A nanobody against a rhodanese-like domain

The binder covers a patch made of a short helix, the loop leading into it and the neighbouring strands, a surface that mixes hydrophobic and charged side chains. The target is a rhodanese-like domain-containing protein from Gammaproteobacteria, and the binder is a 117-residue nanobody, numbered sequentially along its chain. Nothing here is measured: structures and binding outcomes alike are predictions.

Target sequence: MKIIGDDDVVFVDVREAGEITKNGKIRGAVHVPRGVLEFQIDPSSSMHNDVFSSGKKIIFYCASGGRSMLAAGVAAEMGLSDPVFLEGGFKAWEKAGGAIDRESE

Starting binder, the initial running best: QVQLAESGGGLVQPGGSLRLSCSASGGIFGLDVLGWYRQAPGKQRELVASIVGVSPRFTNYADSVKGRFTISRDNVEKRVYLEMNNLKPEDTAVYYCNAYRNGTDYWGQGTQVTVSS

Computed backbone of the complex, before any changes:
């Protein structure tokens, strides 16, 4: 029973790179640090990330939800369709046994 | 503010089925990570299954229940479910609905599932 296929949803991690190195990220997430988010959303920017022009449902997350709630607000103001954020962030995902990508050492 | 209530537990024979339900209030549905945990006497509470609120394909299961249990949600009724099939005596436990928000776990009161001949 799918309303949205696997290819139609993507997590966007707005944490700093050091947080990902330390704790990993949600499997398949695209990393877009909060400080450059607007540049990566803007299709005319040289920093544009194609995930934001892909038509996929964007779910922002950070460590616990605060940064990503604000990120979703900015994304909506910039024209993304129905961006949302993950309540409880990476911590909630990890605690619930969600799949995580970790950097190799 | 977040309140969870479980129902659907009971006594069932091995191989039987039960469907647990969790009603949620306090604005939980949407993009929360919701889960079912269980605790047998003398054991630690363990994760059984989890789901991200908007997509049923973002689910996770404990190895001991894969293929037998299915977590799902109903956005209209604001409920999360655990369908339990092919129940075994080792599934006997109190089952808890869970949400994690702002560093805090929220739990229901629990519902007893007993699998016994």
């Amino acid at each position: 029973m799918k309303i949205i296929g696997d290819d139609d949803v993507v997590f966007v991690d707005v944490r700093e790179a050091g947080e990902i190195t330390k704790n990993g990220k949600i499997r398949g997430a695209v990393h877009v640090p909060r400080g450059v988010l607007e540049f990566q959303i803007d299709p005319s920017s040289s920093m544009h990330n194609d995930v934001f022009s892909s038509g996929k449902k964007i779910i922002f997350y950070c460590a616990s939800g605060g940064r990503s709630m604000l990120a979703a607000g900015v994304a909506a103001e910039m024209g993304l369709s129905d961006p949302v954020f993950l309540e409880g962030g990476f911590k909630a995902w990890e605690k619930a046994g969600g799949a995580i990508d970790r950097e190799s050492e | 503010q977040v309140q969870l209530a479980e129902s659907g537990g009971g006594l069932v024979q091995p191989g039987g089925s039960l469907r647990l339900s969790c009603s949620a209030s306090g604005g939980i549905f949407g993009l929360d990570v919701l889960g079912w945990y269980r605790q047998a006497p003398g054991k630690q509470r363990e994760l059984v299954a989890s789901i991200v609120g908007v997509s049923p394909r973002f689910t996770n299961y404990a190895d001991s229940v894969k293929g037998r249990f299915t977590i799902s949600r109903d956005n209209v009724e604001k409920r999360v479910y655990l369908e339990m099939n092919n129940l075994k005596p080792e599934d006997t436990a109190v089952y808890y609905c869970n949400a994690y928000r702002n560093g805090t776990d929220y739990w229901g009161q629990g519902t007893q599932v007993t699998v016994s001949s």

The first mutant is V52→R + R101→Q. Binder V52 rests on target W93, and binder R101 forms a salt bridge with target E87. The predicted change in binding is a decrease. No reliable pose emerges, so explanations are tentative, but the pair puts a charge at a hydrophobic contact and removes an ion pair.

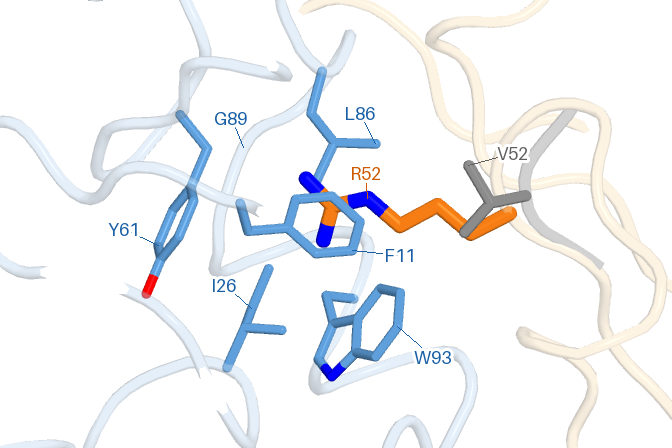
V52→R near target F11, L86 and W93, with the old side chain gray, the new one orange and target residues blue. Dashes in these pictures mark polar contacts in a single prediction; some don't hold up in repeat predictions, and the text doesn't count them.

In S50→W + D105→A, the serine touches target A96 and hydrogen-bonds to its backbone, while the aspartate pairs with target K95. With these mutations, the binder is predicted to hold the target less firmly. Its placement is uncertain; tryptophan may crowd the helix, and alanine cannot pair with lysine.

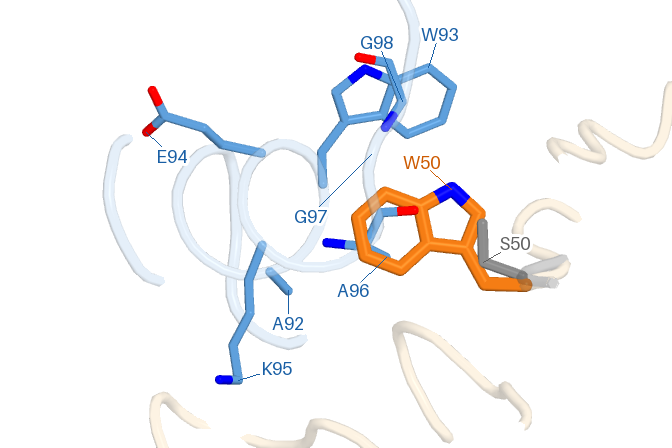
S50→W near target K95, A96 and G97.

L31→D + S50→K changes that serine along with a leucine that lies against target I59 and V84 and shares a backbone hydrogen bond with E87. When both go in, predicted affinity falls. The binder finds no dependable position, possibly because both new charges face largely nonpolar surface.

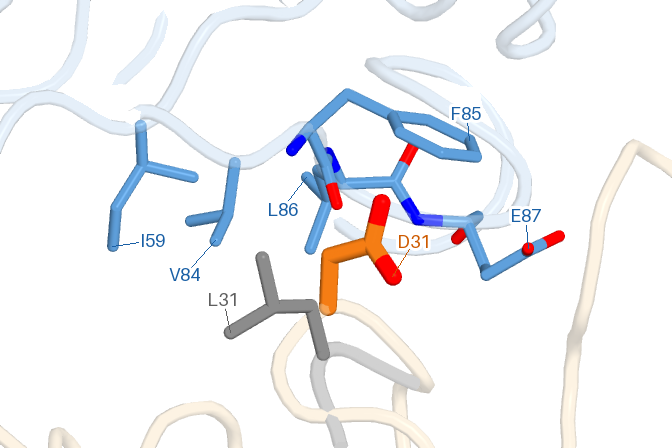
L31→D near target I59, V84 and E87.

Y100→F + D105→M alters the tyrosine lying across target K91, A92 and K95, and the aspartate paired with K95. The pair seems, by prediction, to hurt binding. The pose is unresolved, so the loss of the hydroxyl cannot be separated from the loss of the charge.

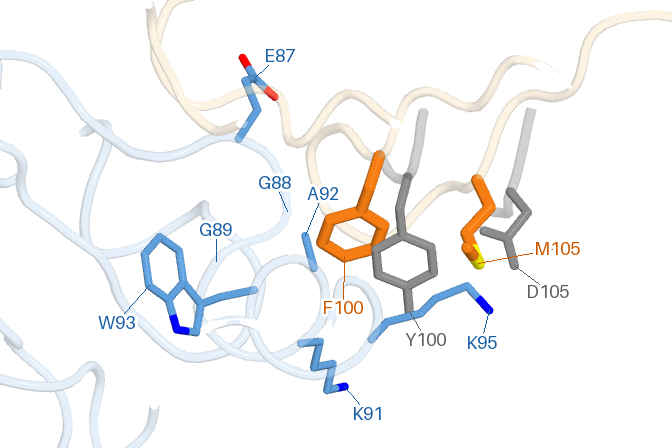
Y100→F + D105→M near target K91, A92 and K95.

D32→N + Y100→L replaces the same tyrosine and an aspartate pressed against the like charge of target E87. Introducing them brings a predicted decline in binding. Again no trustworthy pose results. Any relief from repulsion may be outweighed by losing the broad aromatic ring.

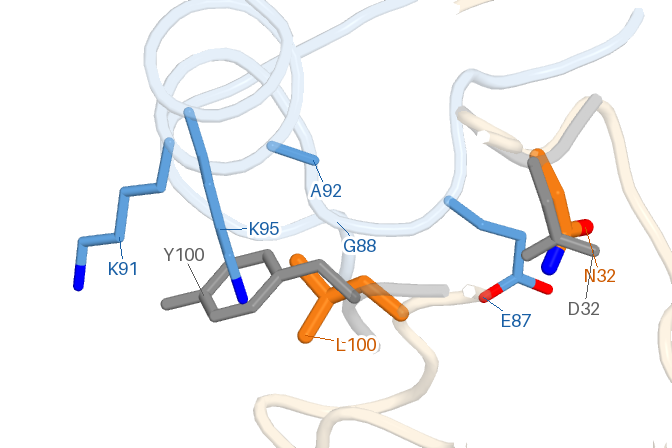
D32→N + Y100→L near target E87, K91 and K95.

V54→R + G103→D changes two lightly engaged positions: the valine grazes target I59, and the glycine has no lasting contact. So edited, the binder is expected to bind far more strongly, and this mutant becomes the running best. R54 forms a salt bridge with target E87, and D103 another with K91. The pose shifts: binder D32 leaves E87 for G88, V33 gains K95 and A96, and L31 loses its backbone bond. Matching charges probably helps, though neither mutation is tested alone.

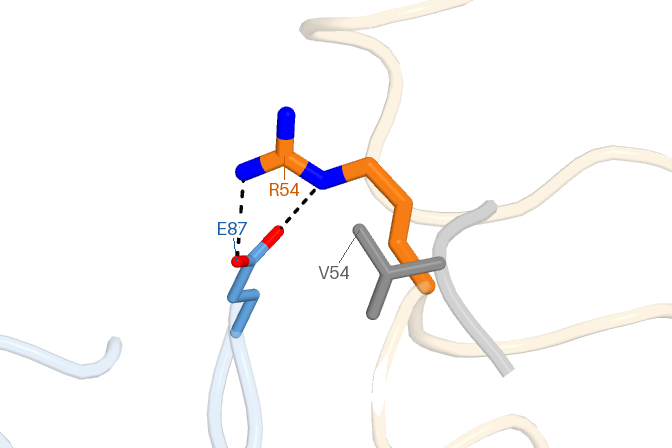
V54→R beside target E87.

V33→A + R54→V trims the valine seated on target A92, K95 and A96 and reverses the arginine paired with E87. The computed effect is a decrease in binding. A33 only brushes the two alanines, and V54 touches E87 without an ion pair. Poorer filling of the helix face and the missing charge could each contribute.

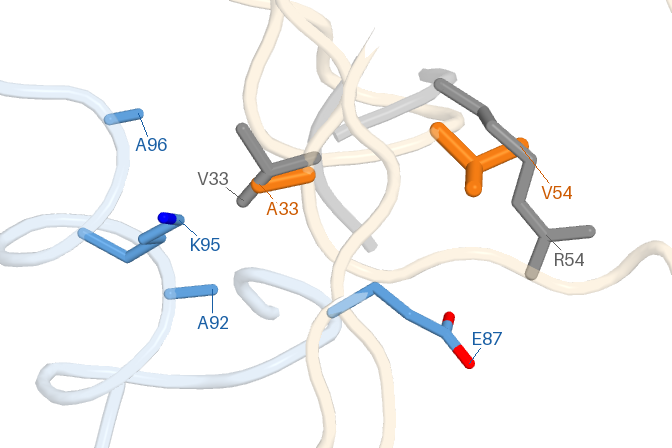
V33→A + R54→V near target E87, A92, K95 and A96.

In P56→V + Y100→W, the proline contacts target I59 and V84, and the tyrosine now covers only A92 and K95. With this pair, the modelled binder holds the target more firmly, and it becomes the running best. V56 keeps I59, W100 spans K91, A92 and K95, and binder D32 touches E87 again. The larger ring plausibly covers more of the lysines' hydrocarbon stems, although V56 may share the credit.

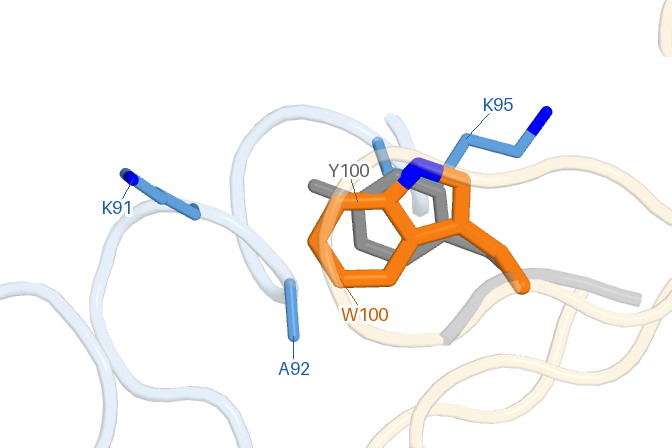
Y100→W near target K91, A92 and K95.

R54→Y + T59→P replaces the arginine, which holds target E87 by packing, a salt bridge and a backbone hydrogen bond, and a threonine that skims target M1. When these enter the binder, computed affinity drops. Y54 scarcely reaches E87, P59 has no stable contact, and binder N98 loses a hydrogen bond to K95. The looser hold on E87 is a likely cause, and proline may also strain the binder's strand.

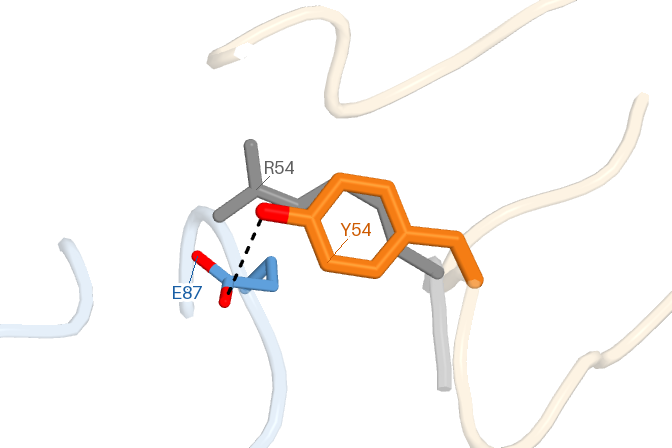
R54→Y beside target E87.

G53→A + N98→G changes a glycine in glancing contact with target L86 and E87, and the asparagine bonded to K95. The prediction suggests serious harm to binding. A53 merely grazes E87, and G98 makes no lasting contact. Binder Y37 also loses its hydrogen bond to K95, and V52 leaves A92 and W93, suggesting that the whole grip on the helix loosens.

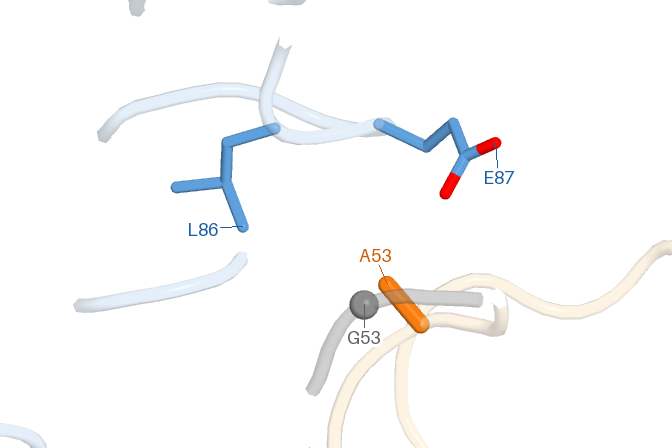
G53→A near target L86 and E87.

W100→Y + D105→W exchanges the ring spanning target K91, A92 and K95, and the aspartate paired with K95. What follows is a steep predicted decline in binding. Y100 misses K91, and W105 leans on K95 without balancing its charge. Binder V33, Y37 and N98 all lose K95. Since tyrosine serves in earlier running bests, the disrupted network around this lysine probably matters most.

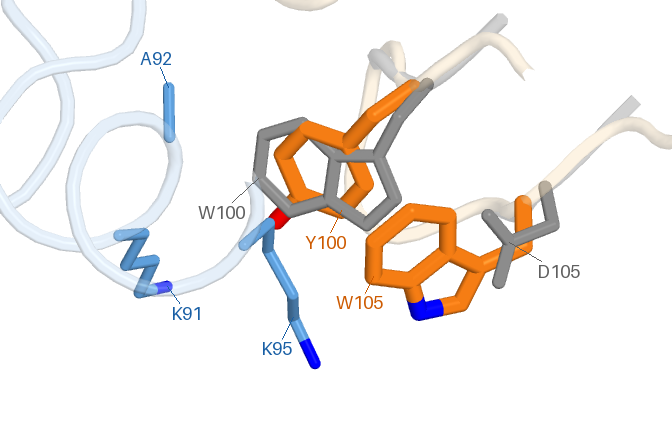
W100→Y + D105→W near target K91, A92 and K95.

In L31→F + F58→I, the leucine by now has no steady partner, and the phenylalanine sits against target F11, I59 and W93. Edited this way, the binder is predicted to bind more strongly, giving a new running best. F31 remains unengaged, while I58 contacts I4, F11 and W93. Binder V56 gains V84, and S55 gains hydrogen bonds to E87 as R54 loses its salt bridge. The branched side chain may let the loop seat better, though an indirect effect of F31 remains possible.

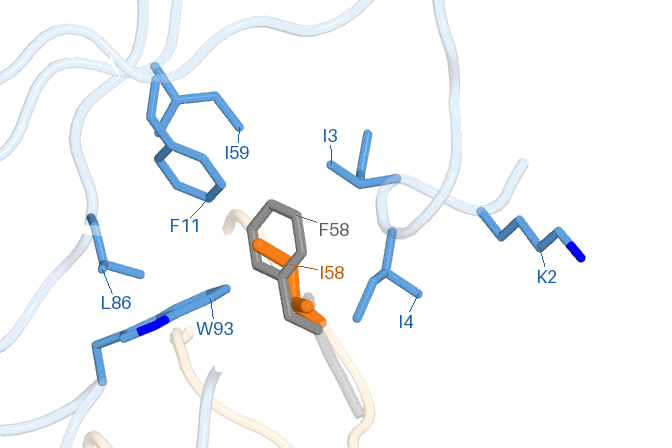
F58→I near target I4, F11, I59 and W93.

S50→G + I58→L removes the serine's bond to the target A96 backbone and replaces the isoleucine on I4, F11 and W93 with its isomer. The predicted change is a large decrease in binding. G50 has no steady contact, L58 trades I4 for I3, and binder V52 slips from W93 to L86. Both the missing anchor and the altered branching may unsettle the packing.

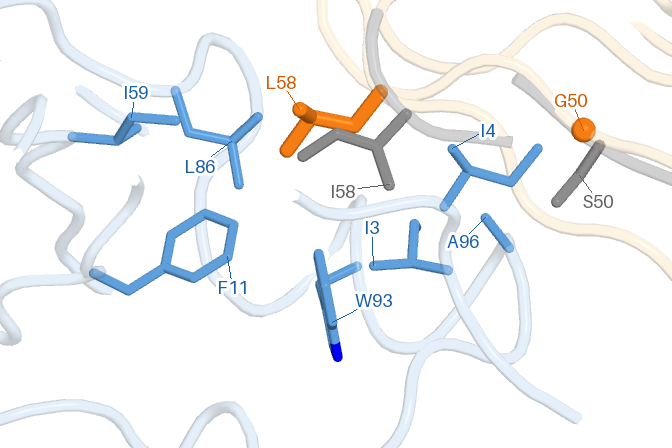
S50→G + I58→L near target I3, I4, F11, W93 and A96.

S50→Y + R54→S changes the serine on target A96 and the arginine that still touches E87 and shares a backbone hydrogen bond with it. With these, the binder is expected to hold on far less firmly. S54 hydrogen-bonds to E87, but Y50 touches A96 without bonding. Binder V52 loses W93 and A96, and Y37 loses K95, as though the ring wedges the helix away.

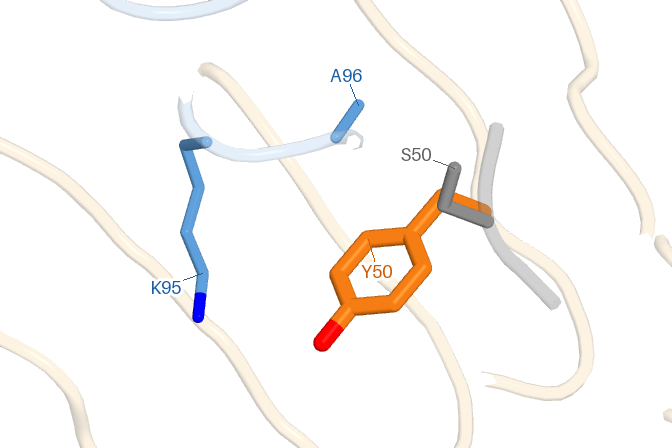
S50→Y near target K95 and A96.

S50→W + D103→N enlarges the same serine and neutralizes the aspartate paired with target K91. When they are put in, predicted affinity falls sharply. W50 keeps a hydrogen bond to the A96 backbone, but N103 is left without a partner, and binder V33, Y37 and V52 lose A96, K95 and W93 respectively. Crowding and the lost ion pair are both plausible causes.

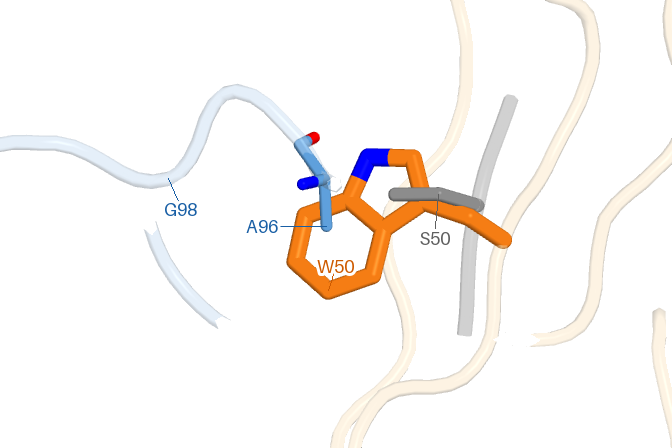
S50→W near target A96 and G98.

S50→A + S55→R replaces two hydrogen-bonding serines, the first on target A96 and the second on E87. In the model, the pair seems to hurt binding. A50 touches A96 without bonding, and R55 exchanges the serine's hydrogen bonds for a salt bridge with E87. An exposed ion pair may not repay the loss of short, well-aligned bonds.

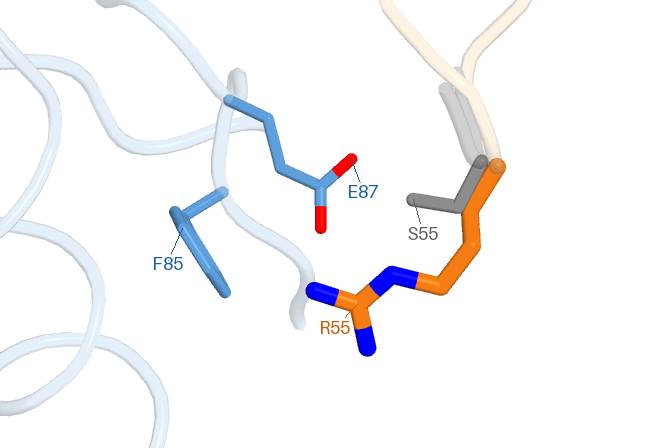
S55→R near target F85 and E87.

The overall best design carries L31→F + V54→R + P56→V + F58→I + Y100→W + G103→D. It has a confidently modelled interface and is predicted to bind far more strongly than the starting binder.

Final sequence: QVQLAESGGGLVQPGGSLRLSCSASGGIFGFDVLGWYRQAPGKQRELVASIVGRSVRITNYADSVKGRFTISRDNVEKRVYLEMNNLKPEDTAVYYCNAWRNDTDYWGQGTQVTVSS

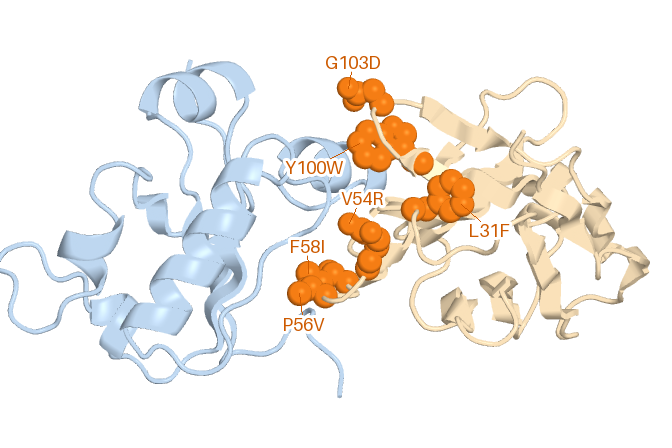
The final complex, with the target pale blue, the binder pale orange and side chains that differ from the start as orange spheres.

The predictions favor a close, complementary fit to the target's helix, though paired mutations leave each position's share uncertain. Target K91 and K95 suit aspartates at binder positions 103 and 105, a broad tryptophan at 100, and hydrogen bonds to K95 from Y37 and N98. Binder valines 33 and 52 cover target A92, W93 and A96, while position 50 suits a small serine that bonds to the A96 backbone. The hydrophobic patch of target I4, F11, I59 and V84 favors branched side chains, V56 and I58. Target E87 is best met by binder R54 and S55, where hydrogen bonding appears to count for more than keeping a salt bridge. The changes to avoid are enlarging or stripping S50, removing the partners of the two lysines, and placing charges against nonpolar surface.